Client: The target is a DUF3572 domain-containing protein from Hyphomicrobiales.

Target sequence: MLELRTLRRAPDIDAEAVAIDALAFIAGDQELLGRFLDLTGLRADEIRAAAGQPGFLVGVLDFVLAHEPTLVTFCQNTATEPEMIQIARDRLDGATAR

Starting nanobody: QVQLVESGGALVQPGGSLRLSCAASGFISGTLASRWYRQAPGKEREWVAGIRGDGGSTKYEDSVKGRFTISRDDARNTVYLQMNSLKPEDTAVYYCAKNIWIGDVFVRLYWGQGTQVTVSS

Here is the predicted structure of the unmutated complex.
Amino acid sequence: MLELRTLRRAPDIDAEAVAIDALAFIAGDQELLGRFLDLTGLRADEIRAAAGQPGFLVGVLDFVLAHEPTLVTFCQNTATEPEMIQIARDRLDGATAR
Amino acid sequence: QVQLVESGGALVQPGGSLRLSCAASGFISGTLASRWYRQAPGKEREWVAGIRGDGGSTKYEDSVKGRFTISRDDARNTVYLQMNSLKPEDTAVYYCAKNIWIGDVFVRLYWGQGTQVTVSS
């Protein structure tokens, strides 16, 4: 994951890219996807439309942050520090008025 | 399957302008986001600008705000970076990245090969 090394540079990270990577991670794991769909009330075929809604990507990062085994696995797979996930979430949430 | 090709990089004098293009080939059902990065000699790659595939919202790194504009042409599966008021500090290889939908569930990241921009008098 050469691209994920840019996510470890706090001042200039693309918080949206972190959240999109998290969405891809969830969607690529059948058990995680099932938990995500249960929590959000979405069907799988509604994810693309939901990703266009304000706040969805913040919600994706909240899902990852709220479940420690998920956070640990995501950070390991992406070589990302857990602190960077929280930073990305907060930055993305703060940018919702953009 | 999907390939991104950047173009438009050139040698230009300070104060000049360039327009970079990033065209996607292959079947694209939809793009979630497109982004530009740059890497100057001896430096790490840094994010420059991004545009969402839905609604078209844009974001810029502080040093390029007001000088660079990201835009897209969905009919051509192409994203652009208009660069005005270029400075020697903008000298870098510019890379395009796209997050592309696979159906309605999966998103995959693709990178281009890069295009060289040199700002020198």

Consultant: Every structure and binding outcome here comes from computation, not from experimental measurement.

Client: Numbering sequentially along each chain, the first step is Arg35→His in the binder's CDR1. What happens?

Consultant: Predicted affinity falls sharply. Arg35 rests against the target's Ala17, whereas the histidine variant cannot be placed reliably. Histidine is shorter and mostly uncharged, so it may suit this acidic region less well.

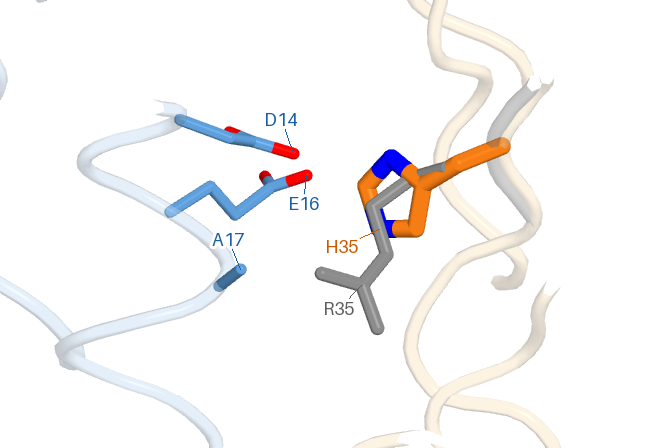
Arg35→His overlaid on the earlier pose, with the old side chain gray, the new one orange, and target Asp14, Glu16 and Ala17 blue. Dashes in these pictures mark polar contacts in a single prediction; the description keeps to bonds found in a majority of the models.

Client: What about Ile100→Leu with Leu109→Thr, both in CDR3?

Consultant: The pair gives a much poorer predicted binder. Neither original residue holds a steady target contact, yet the variant has no dependable binding mode. They might support the loop's shape, but the contacts do not explain the loss.

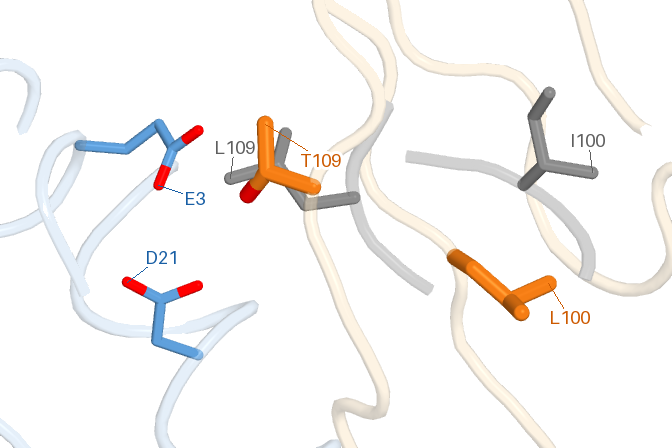
Ile100→Leu and Leu109→Thr overlaid on the earlier pose, with target Glu3 and Asp21.

Client: And Val105→Ile in the same loop?

Consultant: Predicted affinity decreases. Val105 sits against the target's Ala44, and with isoleucine the binder's placement becomes uncertain. The extra carbon may be awkward to accommodate in this design.

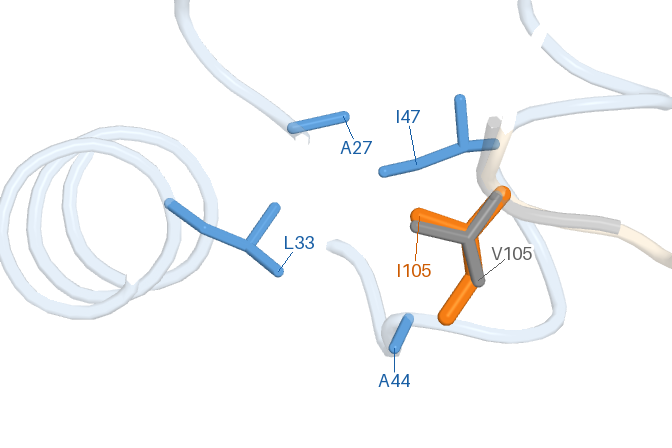
Val105→Ile with target Ala27, Leu33, Ala44 and Ile47.

Client: How does Ser29→Thr in CDR1 fare alongside Leu109→Ile in CDR3?

Consultant: The modelled interface deteriorates badly. Ser29 hydrogen-bonds to the target's Arg48 through backbone and side chain, while Leu109 has no lasting target contact. The variant finds no convincing fit. Both changes add branching near the backbone, but neither can be blamed alone.

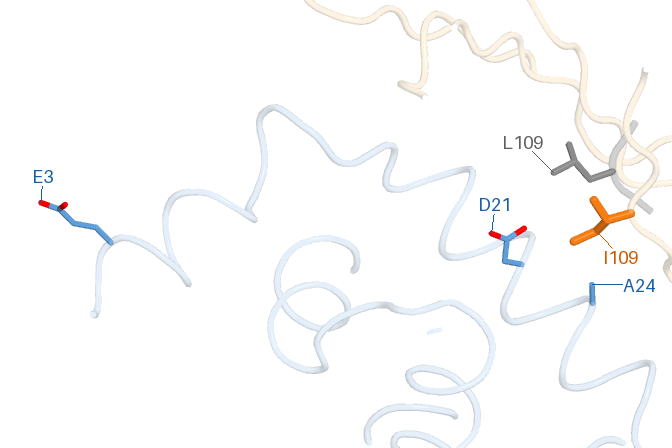
Leu109→Ile with target Glu3, Asp21 and Ala24.

Client: What does Gly30→Phe do in CDR1?

Consultant: It is predicted to bind far worse. Gly30 only grazes the target's Arg48, and the phenylalanine version has no trustworthy placement. There may be no room for a ring, or the loop may need glycine's flexibility.

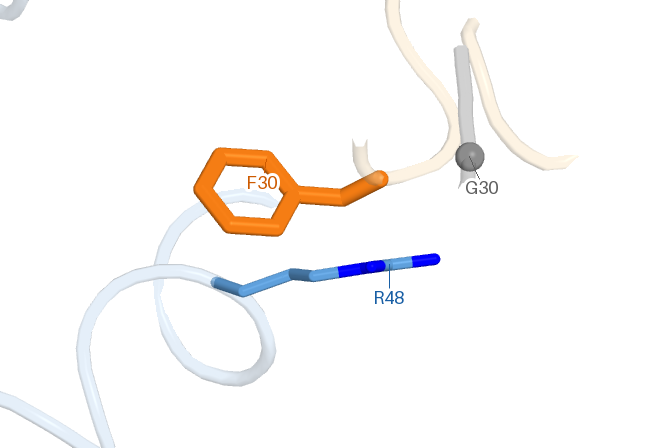
Gly30→Phe overlaid on the earlier pose, with target Arg48.

Client: And Arg52→Asp in CDR2?

Consultant: Predicted affinity falls steeply. Arg52 lies against the target's Glu16, forms a salt bridge with it, and hydrogen-bonds to the backbone of target Ala51. With aspartate, no reliable complex emerges, plausibly because a short, negative side chain would repel Glu16 and fall short of that backbone.

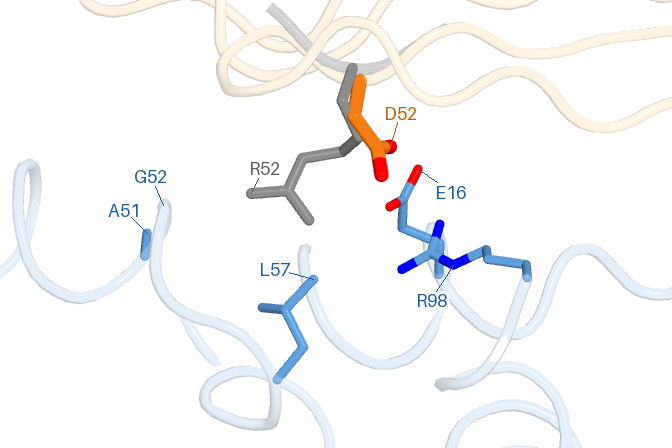
Arg52→Asp overlaid on the earlier pose, with target Glu16, Ala51, Gly52 and Leu57.

Client: What comes of Asp104→Phe in CDR3?

Consultant: This is a far poorer predicted binder. Asp104 nestles against the target's Asp45 and makes a backbone-to-backbone hydrogen bond with target Arg48. The variant's position is unresolved, and a bulky ring may prevent that close approach.

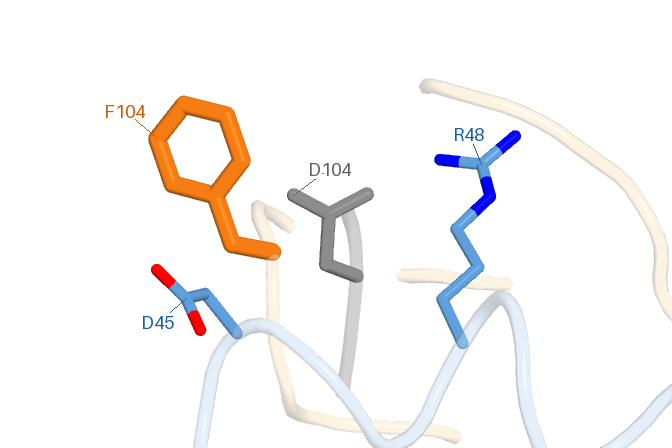
Asp104→Phe with target Asp45 and Arg48.

Client: How about Ala33→Leu in CDR1?

Consultant: The modelled interface improves, and this replaces the start as the best design so far. Alanine just brushes the target's Ile20, while leucine packs against both Ala17 and Ile20. The longer hydrophobic side chain seems to fill space along that face of the target helix.

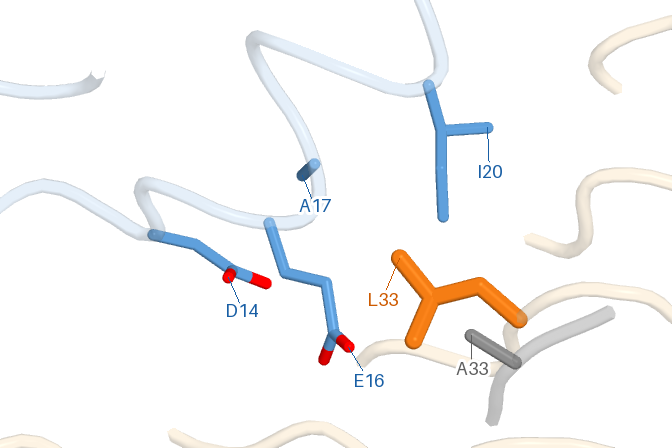
Ala33→Leu with target Asp14, Glu16, Ala17 and Ile20.

Client: And Leu33→Ile at that same binder position?

Consultant: Predicted affinity decreases greatly, so leucine stays. Isoleucine still meets the target's Ile20 but contacts Glu16 in place of Ala17. The two side chains are equal in size, which suggests that the position of the branch matters.

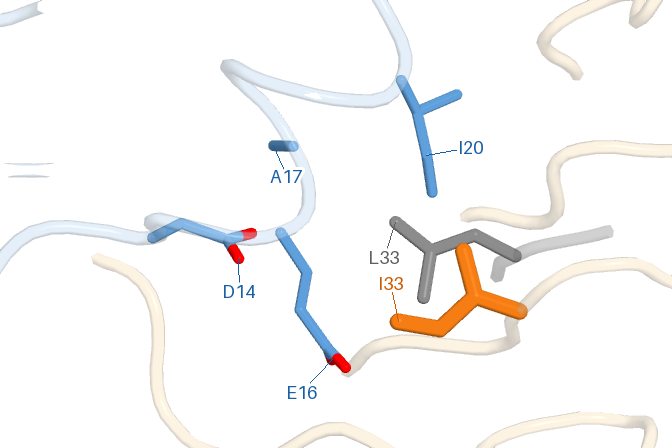
Leu33→Ile with target Asp14, Glu16, Ala17 and Ile20.

Client: This step combines Asn99→Ser and Val107→Leu in CDR3. What is the result?

Consultant: Predicted affinity rises, and both changes carry forward. Asn99 packs against the target's Ile20, whereas serine only skims Ile20 and Asp21. Val107 has glancing contact with target Ile20 and Ala24, whereas leucine settles onto Leu23 and Ala24. Added hydrophobic packing could help, as could the smaller residue at 99, but their effects cannot be separated.

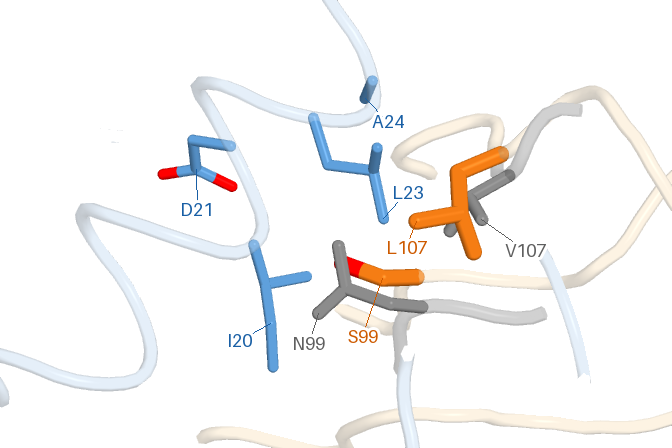
Asn99→Ser and Val107→Leu with target Ile20, Asp21, Leu23 and Ala24.

Client: What about Ser99→Leu with Asp104→Tyr, also in CDR3?

Consultant: That variant is predicted to bind much worse than the best design so far. It has no dependable placement. Leucine may crowd the target's Ile20 and Asp21, which serine lightly touches, and tyrosine may disrupt Asp104's contacts with target Asp45 and Arg48. The result echoes Asp104→Phe, though either change could be responsible.

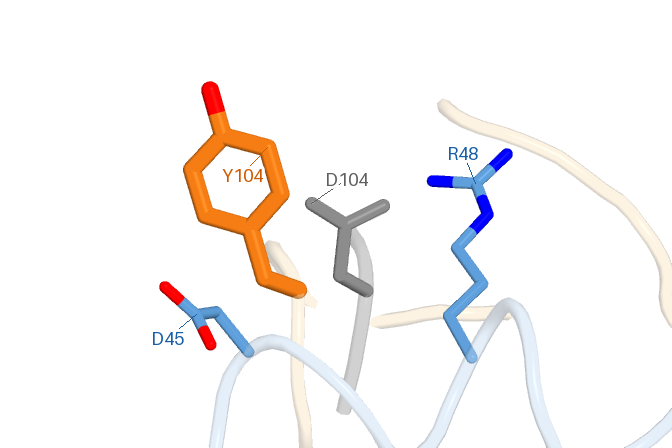
Asp104→Tyr with target Asp45 and Arg48.

Client: And Gly103→Tyr, next door in the loop?

Consultant: The modelled interface deteriorates. Gly103's backbone hydrogen-bonds to the target's Arg48, while tyrosine makes no stable contact. The binder's Asp104 gains a salt bridge to Arg48 but loses its backbone bond to that residue and its packing against target Asp45. Glycine probably permits a loop shape that tyrosine disfavors.

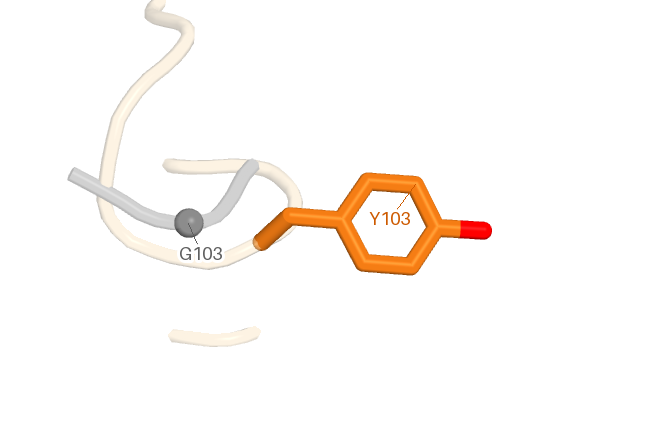
Gly103→Tyr, with no target residue near enough to be drawn.

Client: What does Gly55→Ser do in CDR2?

Consultant: It gives a better predicted binder and becomes part of the best design so far. Neither residue touches the target consistently, so the contacts offer no explanation. Serine might steady the loop, but that is conjecture.

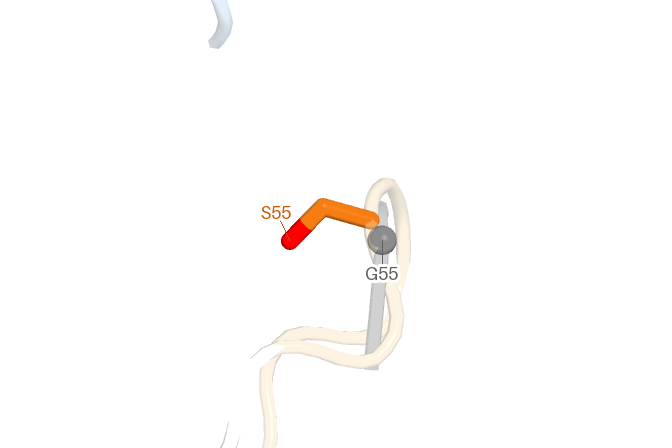
Gly55→Ser, with no target residue within drawing range.

Client: How do Arg35→Ile in CDR1 and Phe106→Met in CDR3 fare together?

Consultant: Predicted affinity falls a long way. In the best design so far, Arg35 contacts the target's Ala17 and also forms a salt bridge with its Asp21, while Phe106 leans on target Ala27. The variant cannot be positioned with confidence. Isoleucine cannot make that salt bridge, though losing the ring at 106 may also matter.

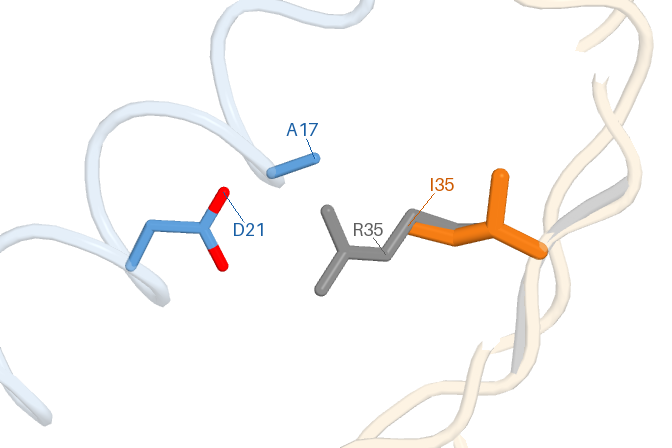
Arg35→Ile overlaid on the earlier pose, with target Ala17 and Asp21.

Client: And Ser29→Ile in CDR1?

Consultant: It is predicted to bind worse. The backbone hydrogen bond to the target's Arg48 survives, but the side-chain bond disappears with serine's hydroxyl. The binder also loses contacts from Trp47 to target Ile13, Gly103 to target Arg48, and Asp104 to target Asp45, suggesting a wider shift in the fit.

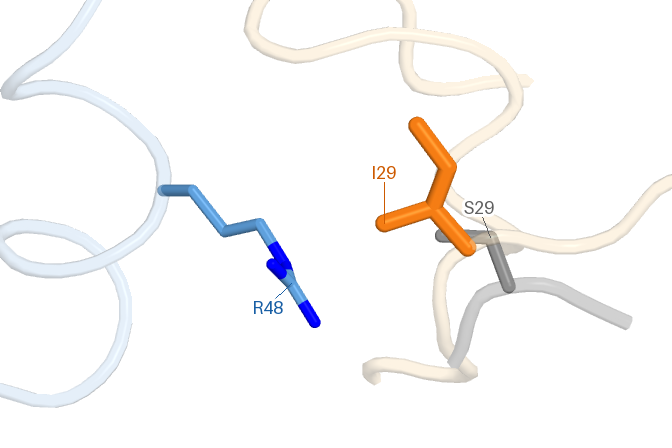
Ser29→Ile with target Arg48.

Client: What does Val105→Ile do in CDR3 of the best design so far?

Consultant: Predicted affinity is essentially unchanged, and valine stays. Both residues pack against the target's Ala44, so the extra carbon brings no evident benefit. The same change is unfavorable in the starting design, which suggests that tolerance depends on the surrounding sequence.

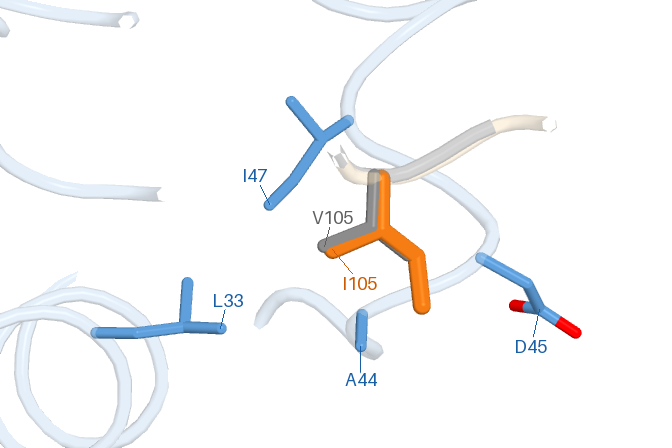
Val105→Ile with target Leu33, Ala44, Asp45 and Ile47.

Client: Which design ranks highest overall?

Consultant: The one carrying Ala33→Leu, Gly55→Ser, Asn99→Ser and Val107→Leu. It is a far better predicted binder than the start, with moderate confidence in its modelled interface.

Its sequence: QVQLVESGGALVQPGGSLRLSCAASGFISGTLLSRWYRQAPGKEREWVAGIRGDSGSTKYEDSVKGRFTISRDDARNTVYLQMNSLKPEDTAVYYCAKSIWIGDVFLRLYWGQGTQVTVSS

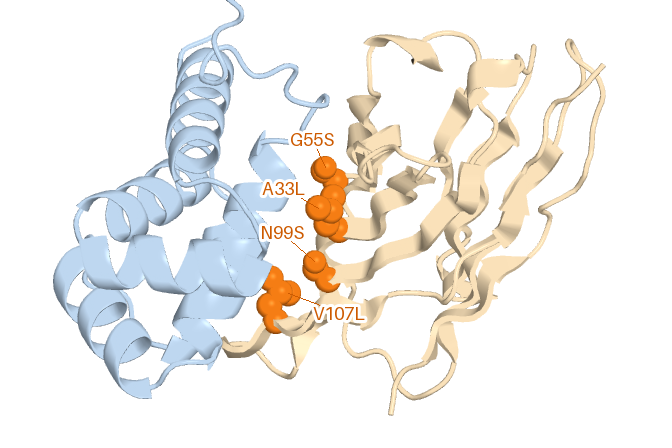
The whole final complex, with the target pale blue, the binder pale orange, and side chains that differ from the start as orange spheres.

Client: So what does this target want from a binder?

Consultant: The predictions favor hydrophobic side chains along the target's helical surface from Ala17 to Ala27. Binder Leu32 and Leu33 cover target Ile20, with Leu33 also reaching Ala17, while binder Leu107 meets Ala24 and Phe106 meets Ala27. The neighboring acidic residues suit long, positive partners: binder Arg52 and Lys59 for target Glu16, and binder Arg35 for target Asp21. The framework's Trp47 adds packing against target Ile13 and Asp14.

Around the target's Arg48, they favor compact hydrogen-bonding residues, namely the binder's Ser29, Gly103 and Asp104. Beside these, binder Trp101 covers target Ile47, Arg48 and Ala51, and valine at binder position 105 is enough for target Ala44. Serine is also favored at binder position 55, and at 99 when paired with Leu107.

In the binder, the predictions argue against replacing Arg35, reversing the charge at 52, putting isoleucine at 29 or 33, or adding aromatic rings at 30, 103 or 104. They also suggest caution with Ile100 and Leu109, even though neither has a steady target contact.